Engineer: What surface does the binder cover on this target, a VOC family protein from Sphingomonadaceae?

Target sequence: MSRLYGNAIQAGYLVEALEPAIAFWTGTLGIGPFFVMPPPQFAWLRHDGQETERTDIIGQVALAQSGDIQIELIVPGPDASTYRDFLAGGGRGMHHLGMASDRFDDQRSAAIASGMTVATEGATQRTRFAYLQPPPDAPGPIIELIDMVPVMTEIYERVRAASQGWDGRDPMRAY

Starting binder, a 63-residue minibinder: GLRARYRRVLVVLAIIRAEIEERAGEGSPVEESYKELYQKYLDFARELERLMDEEDRRLGRPR

Backbone model:
């Protein structure tokens, strides 16, 4: 539990293609089943401090649960985002730690005041989110603040419920 | 521009309205969350309409 930002509940990974990634996570790692989420629809999106109409930043996204940690697999879209910046800088694999925010505006402000930078943020049909980049010389992760409204709790509980006692069958499901 | 942003907000409103309609009368925290989000986006859409009206007047466009 972060004393400042809530529980770390998610590990986000960038992948080139969803089906091979799901096959690895479910087959080799035994983590699943994965739910392919409906595409996010952005009411607004801001990247590098600039609101943008180029909102194709997530091509596909799938969720599974492994105990207390959710695994999120993201196929980035072509538009500029924290995902594209991470890849351009040579990053691969795990991109961010997702935090269950219960005081989103205050926690976002506190992170900025502590020297983190908002790389990408927005609001969708489900909730608000903000990706926070550590200072360049800090050895910390990218943090995603996820506004944990009841809509998100319902989604995450459905994904978690499917993982309990999962027998390995039907590893890739539509949400 | 303003019109592209407005169109995106209208798509989001339609999606949220469908979620509310599926849950109508439950009184659940999830239904209330969608209603709150709907109201925020409706307010935003109304503001965008005002801004588009101002732009049309400044440029001499009929509305």
């Amino acid at each position: 539990m972060s004393r400042l930002y809530g529980n770390a509940i998610q590990a986000g990974y960038l992948v080139e293609a969803l089906e091979p990634a799901i096959a690895f996570w479910t087959g080799t790692l035994g983590i699943g089943p994965f739910f392919v989420m409906p595409p996010p629809q952005f009411a607004w999106l801001r990247h590098d401090g600039q609101e943008t109409e180029r909102t194709d930043i997530i091509g596909q996204v799938a969720l599974a649960q492994s105990g207390d940690i959710q695994i999120e697999l993201i196929v980035p879209g072509p538009d500029a985002s924290t995902y594209r910046d991470f890849l351009a800088g040579g990053g691969r694999g795990m991109h961010h730690l997702g935090m269950a925010s219960d005081r989103f505006d205050d926690q976002r402000s506190a992170a900025i005041a502590s020297g983190m930078t908002v790389a990408t943020e927005g609001a969708t049909q489900r909730t608000r989110f903000a990706y926070l980049q550590p200072p360049p010389d800090a050895p910390g992760p990218i943090i995603e603040l996820i506004d944990m409204v009841p809509v998100m709790t319902e989604i995450y509980e459905r994904v978690r419920a499917a993982s309990q006692g999962w027998d390995g069958r039907d590893p890739m499901r539509a949400y | 521009g303003l019109r592209a942003r407005y169109r995106r907000v209208l798509v989001v409103l339609a999606i949220i309205r469908a979620e509310i309609e599926e849950r109508a009368g439950e009184g659940s925290p999830v239904e209330e969350s969608y209603k709150e989000l709907y109201q925020k986006y409706l307010d935003f859409a109304r503001e965008l309409e005002r801004l588009m009206d101002e732009e049309d007047r400044r440029l001499g466009r009929p509305r």

Analyst: It covers a patch of strands, loops and a short stretch of helix. The binder's first helix lies across target Gln41, Ala43 and Gln125, with its beginning near the acidic Glu51 and Glu53. Its second helix meets target Ala123, Thr124, Pro150, Val151 and Glu154. All structures and changes in binding here are predictions, not measurements.

Engineer: The first round swaps S33Y and Y41F in the binder's second helix. What happens?

Analyst: Predicted affinity rises sharply. Ser33 touches only target Pro150, whereas Tyr33 spreads over Val149, Pro150 and Val151 and hydrogen-bonds to the Arg126 backbone. Binder Phe41 stays against target Ala43 but gives up the tyrosine's contact with Ala123 and hydrogen bond to the Thr124 backbone. Elsewhere, binder Arg8 gains a salt bridge to target Glu53, and binder Pro29 eases off Pro150. The ring at 33 plausibly helps by covering nonpolar surface, though neither swap is isolated. Both enter the working design.

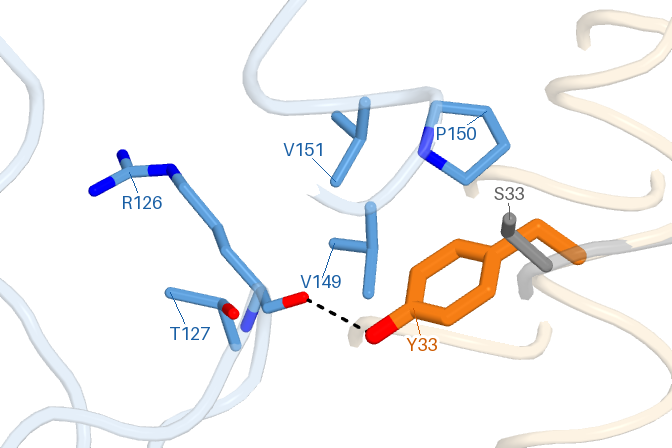
S33Y beside target Arg126, Val149, Pro150 and Val151, with the old side chain gray, the new one orange and target residues blue. Each close-up shows one of several predicted models, with close polar atoms joined by dashes; the discussion ignores those that don't recur across predictions.

Engineer: What about R23K with V30Q?

Analyst: The pair ranks far lower. Lys23 preserves the arginine's salt bridge to target Glu154. Gln30 keeps the valine's contacts with target Pro150, Val151 and Glu154, adding a hydrogen bond to the Pro150 backbone. Those contacts don't explain the drop, although partly burying a polar amide could be costly.

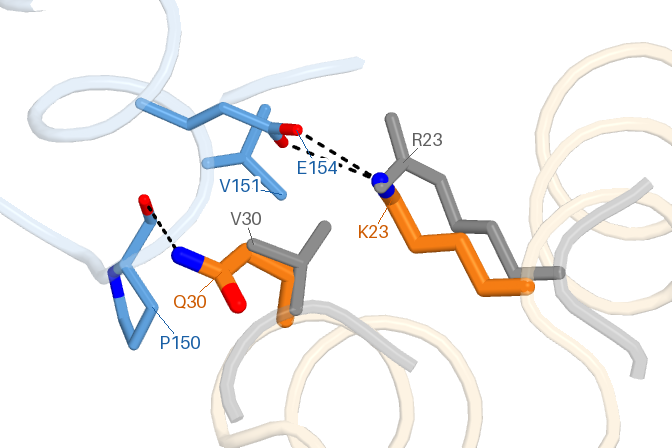
V30Q and R23K with target Pro150, Val151 and Glu154.

Engineer: And R8A with P29K, one in each helix?

Analyst: They are predicted to impair binding severely, and the binder has no reliable placement. Alanine cannot form Arg8's salt bridge to target Glu53, while Pro29 only grazes target Pro150. Losing the arginine is a reasonable suspect, but the lysine may contribute.

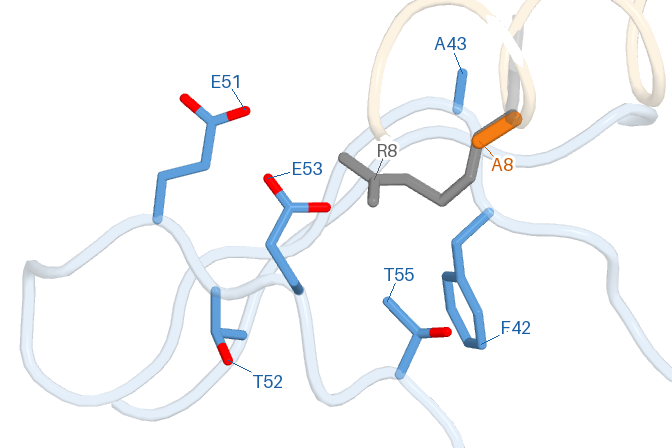
R8A overlaid on the earlier pose, near target Ala43, Glu51 and Glu53.

Engineer: How does V12K fare with F41Y?

Analyst: It ranks much lower, with no trustworthy pose. Binder Val12 sits against target Gln41, Ala43 and Gln125, where a long, charged lysine may be hard to accommodate. F41Y restores the starting tyrosine beside target Ala43, so suspicion leans toward the lysine.

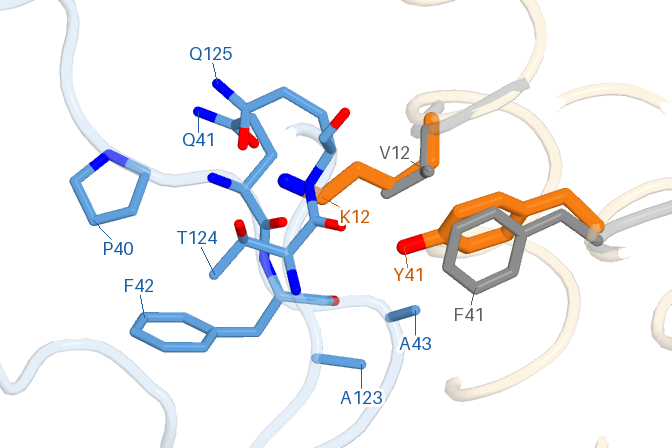
V12K and F41Y overlaid on the earlier pose, with target Gln41, Ala43, Thr124 and Gln125.

Engineer: Suppose the swaps are V12T and Y34F.

Analyst: Predicted affinity falls. Thr12, similar to valine in shape, still touches target Ala43 and Gln125 and now hydrogen-bonds to Gln41. Phe34 rests on target Val151 just as the tyrosine does. Binder Val11 picks up target Gln41, but binder Arg5 comes close to the like-charged target Arg46. That repulsion or the added polarity at 12 might outweigh the new bond.

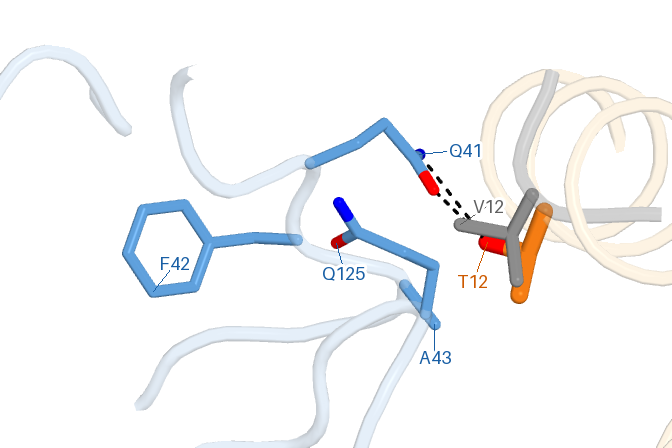
V12T with target Gln41, Phe42, Ala43 and Gln125.

Engineer: What comes of A4Y and V9L in the first helix?

Analyst: They are predicted to be tolerated, ranking about level. Tyr4 keeps the alanine's contact with target Glu53 and adds a hydrogen bond to its backbone. Leu9, like valine, hardly reaches target Ala43. Binder Arg8 trades its Glu53 salt bridge for hydrogen bonds to target Gln41 and the Phe42 backbone, so that bridge appears replaceable. The working design keeps Ala4 and Val9.

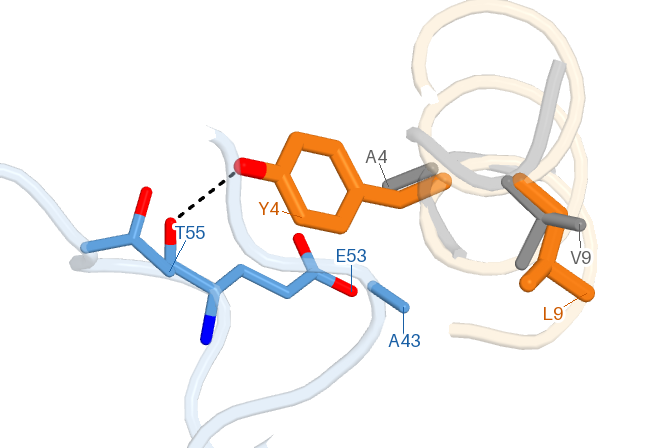
A4Y and V9L near target Ala43, Glu53 and Thr55.

Engineer: Where do R5K and F41L leave things?

Analyst: They are predicted to be very damaging, and no dependable pose emerges. In the working design, Arg5 pairs with target Glu51 and Phe41 lies on target Ala43. Lysine retains the charge and leucine the nonpolar character, so reach or shape may matter at either position.

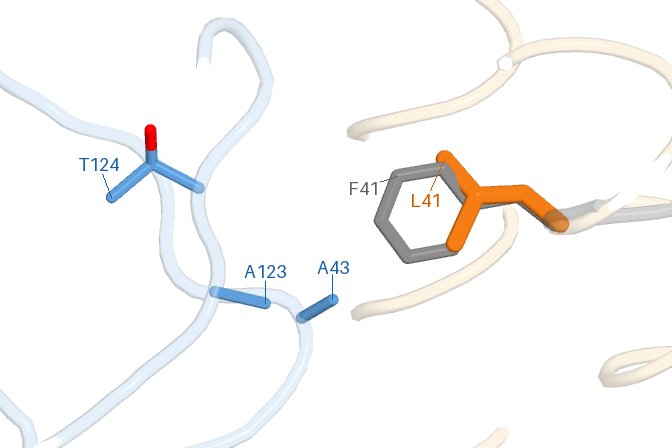
F41L overlaid on the earlier pose, beside target Ala43, Ala123 and Thr124.

Engineer: What does V11P with Y33F do?

Analyst: Predicted affinity drops steeply, and the binder's position becomes uncertain. Val11 only brushes target Gln41, but a mid-helix proline removes a backbone hydrogen bond and can kink the helix. Phe33 lacks the hydroxyl that lets tyrosine bond to the target's Arg126 backbone. Either could be responsible.

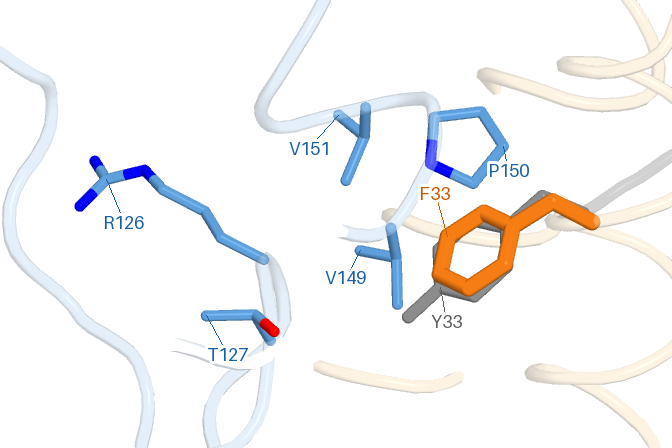
Y33F with target Arg126, Val149, Pro150 and Val151.

Engineer: And R5S combined with Y33Q?

Analyst: This variant ranks far lower and finds no convincing pose. Serine cannot make Arg5's salt bridge to target Glu51. Glutamine can hydrogen-bond, but it has no ring to lay over target Val149, Pro150 and Val151, so both ends of the interface probably suffer.

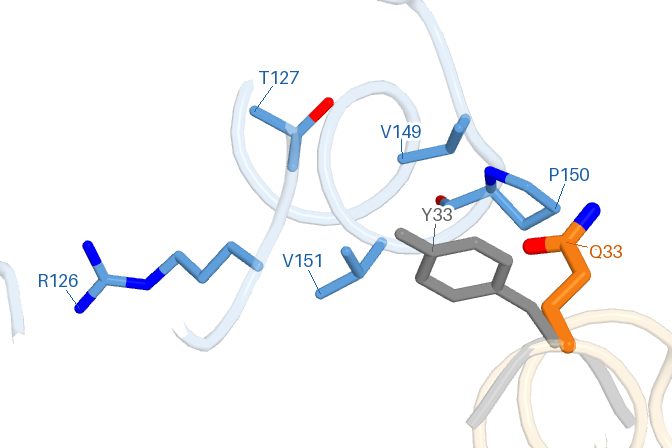
Y33Q overlaid on the earlier pose, by target Arg126, Val149, Pro150 and Val151.

Engineer: How about V12F and D43E?

Analyst: They are predicted to diminish binding greatly. Phe12 retains target Ala43 and Gln125 but exchanges the valine's Gln41 contact for Thr124. Binder Arg8 now touches target Phe42, and binder Tyr34 bonds to the Gln125 backbone. Binder position 43 has no lasting target contact as either acid. I infer that the bulky ring disturbs the fit, though it isn't tested alone.

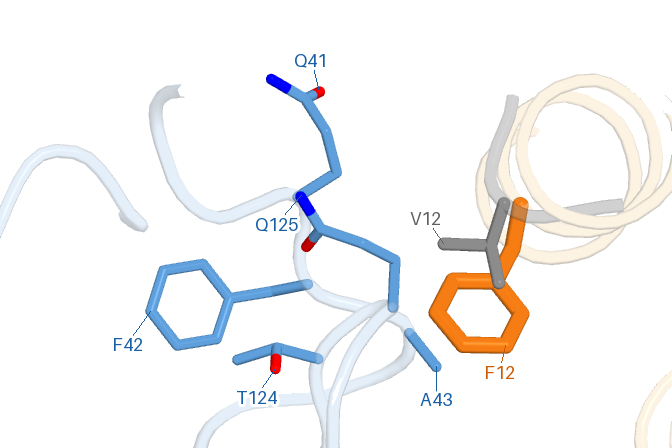
V12F among target Gln41, Ala43, Thr124 and Gln125.

Engineer: What is the prediction for R5T with R8W?

Analyst: The pair ranks much lower, without a credible bound arrangement. Neither threonine nor tryptophan is charged, so the arginines' salt bridges to target Glu51 and Glu53 cannot form. This acidic loop likely prefers positive partners.

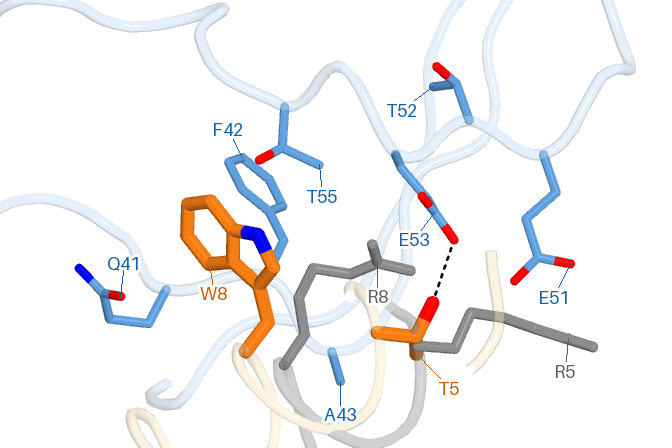
R8W and R5T near target Ala43, Glu51 and Glu53.

Engineer: Take G1Y and R5Q, near the binder's amino terminus.

Analyst: They are predicted to impair binding. Gly1 makes a backbone hydrogen bond to target Glu53, which Tyr1 merely grazes. Neutral Gln5 loses the Glu51 salt bridge and only skims target Ala43, Trp44, Glu51 and Glu53. Two specific interactions give way to loose contacts, which probably accounts for the decline.

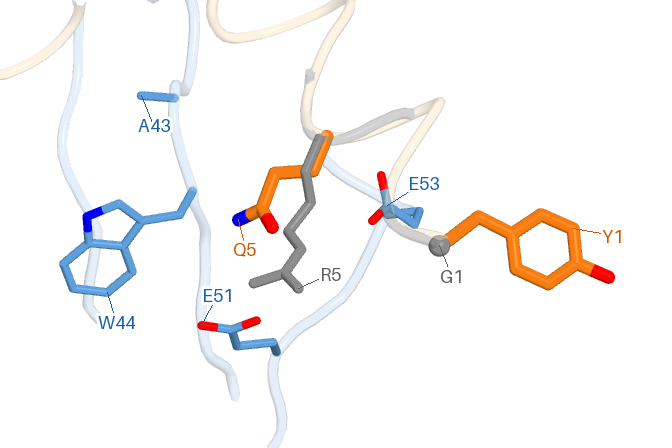
R5Q and G1Y with target Ala43, Trp44, Glu51 and Glu53.

Engineer: And G1K alongside R8Y?

Analyst: That ranks lower than the working design. Lys1 loses the glycine's backbone bond and, despite its charge, scarcely meets target Glu51 or Glu53. Tyr8 replaces the salt bridge with packing against target Ala43, Glu53 and Thr55 and a hydrogen bond to the Glu53 backbone. Binder Arg5 also gains target Trp44. These additions apparently fail to repay the losses.

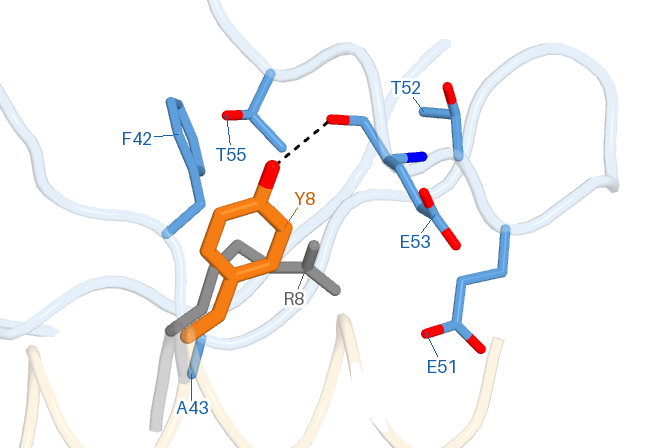
R8Y with target Ala43, Glu53 and Thr55.

Engineer: What follows from G1R and Y34I?

Analyst: Predicted affinity falls a long way, leaving the pose unresolved. The swaps replace Gly1, which bonds to target Glu53, and Tyr34, which leans on target Val151. Glycine may allow a backbone shape that larger residues resist, and isoleucine may cover the valine less well than a ring does.

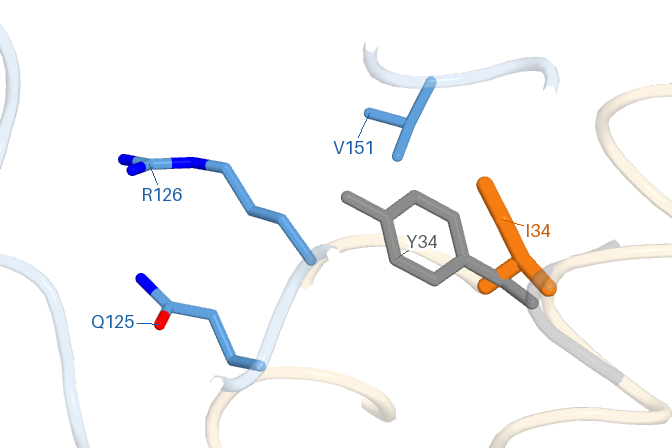
Y34I overlaid on the earlier pose, near target Gln125, Arg126 and Val151.

Engineer: How does V12S do with Y33F?

Analyst: It is predicted to be highly damaging, again with no settled pose. Serine offers less nonpolar surface than valine to target Gln41, Ala43 and Gln125, and phenylalanine cannot make Tyr33's bond to the target's Arg126 backbone. Both Y33F variants fare poorly, but each carries another plausible cause.

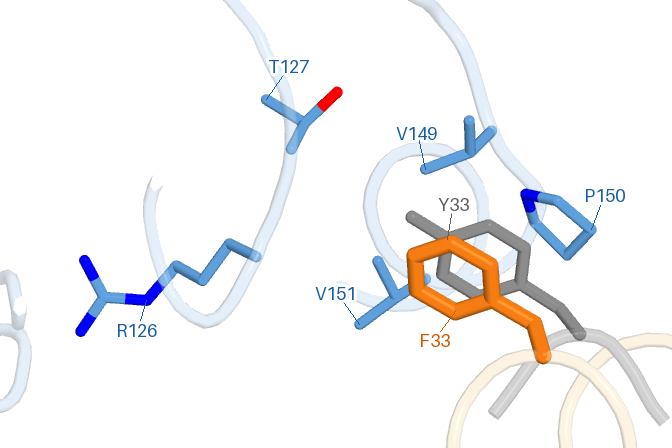
Y33F beside target Arg126, Thr127, Val149, Pro150 and Val151.

Engineer: What about V11L and V30G?

Analyst: Together they rank far lower. Leu11 is as marginal against target Gln41 as the valine. Gly30 all but loses Val30's packing on target Pro150, Val151 and Glu154, although binder Pro29 moves onto Pro150. Glycine also destabilizes helices, which makes it the likelier cause.

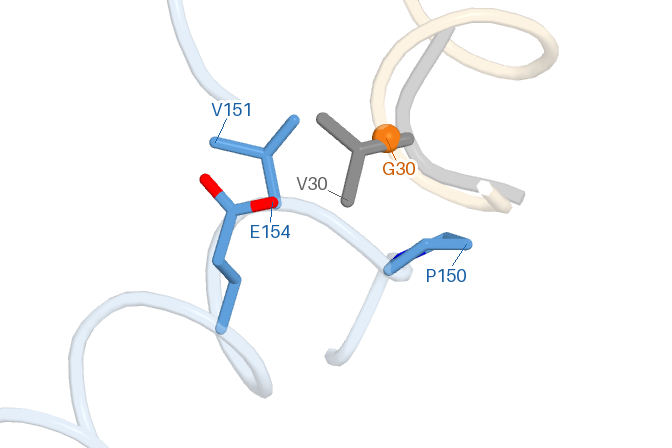
V30G with target Pro150, Val151 and Glu154.

Engineer: And P29E with F44D, both in the second helix?

Analyst: They are predicted to improve binding. Glu29 settles against target Pro150, which the proline only brushes. Binder position 44 makes no steady target contact as phenylalanine or aspartate. The closer packing may help, or the effect may lie within the binder; the contacts can't assign the credit. Both swaps join the working design.

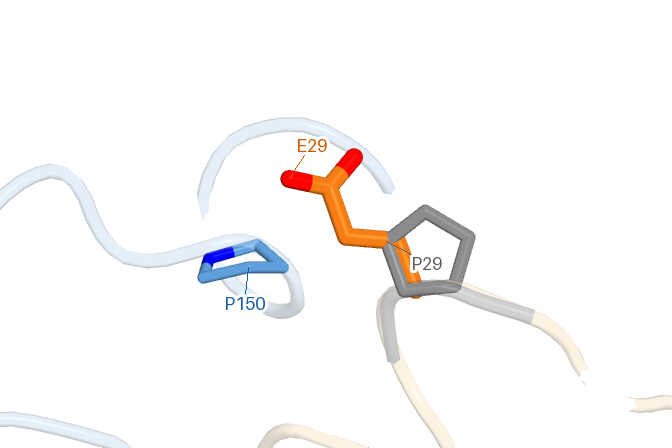
P29E next to target Pro150.

Engineer: On that design, what do R5S and R8E do?

Analyst: They are predicted to diminish binding sharply. Here Arg5 lies against target Trp44 and forms its salt bridge with Glu51, while Arg8 packs against target Ala43 and Glu53. Ser5 hardly reaches Glu51, and Glu8 only skims target Phe42 and Ala43. Besides the lost packing, an acid near the acidic loop probably brings repulsion.

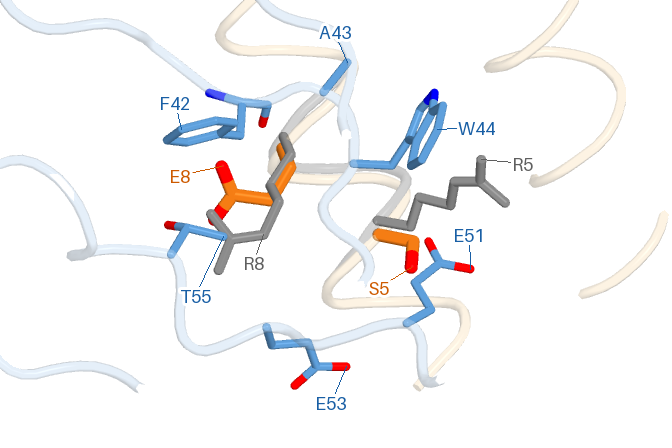
R8E and R5S with target Phe42, Ala43, Trp44, Glu51 and Glu53.

Engineer: Which design comes out best overall?

Analyst: The one carrying S33Y, Y41F, P29E and F44D. It ranks far above the start, and its interface is predicted with confidence.

Final sequence: GLRARYRRVLVVLAIIRAEIEERAGEGSEVEEYYKELYQKFLDDARELERLMDEEDRRLGRPR

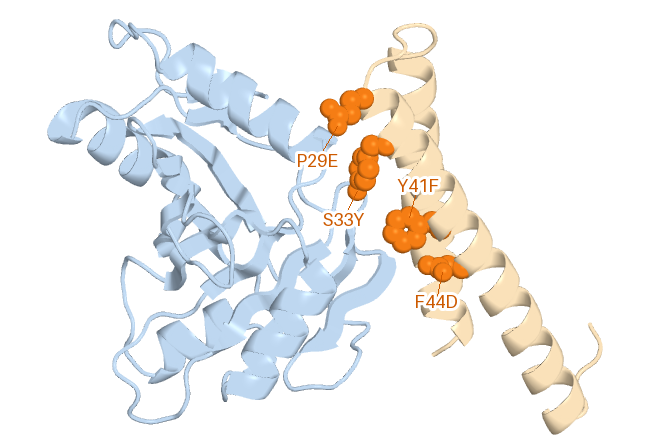
The final complex, with the target pale blue, the binder pale orange and side chains that differ from the start as orange spheres.

Engineer: So what does this target want from a binder?

Analyst: At the target's Glu51 and Glu53 loop, the predictions favor arginines at binder positions 5 and 8, for their reach as well as their charge, with glycine at 1. In the middle, they favor compact, nonpolar Val12 against target Gln41, Ala43 and Gln125. Binder Ile15 and Ile16 pack alongside, untested, and binder Phe41 covers target Ala43.

Around target Pro150 and Val151, they favor valine at binder position 30, a ring at 34 and tyrosine at 33, which combines packing with a bond to the target's Arg126 backbone. Binder Arg23 pairs with target Glu154, and Glu29 is favored in company with Asp44. Positions 4 and 9 appear to accept larger residues.

The predictions argue against replacing those arginines, putting polar or bulky residues at 12, and placing proline at 11 or glycine at 30. An extra hydrogen bond does not guarantee a gain. Because every round pairs two swaps, these preferences for individual positions remain inferences.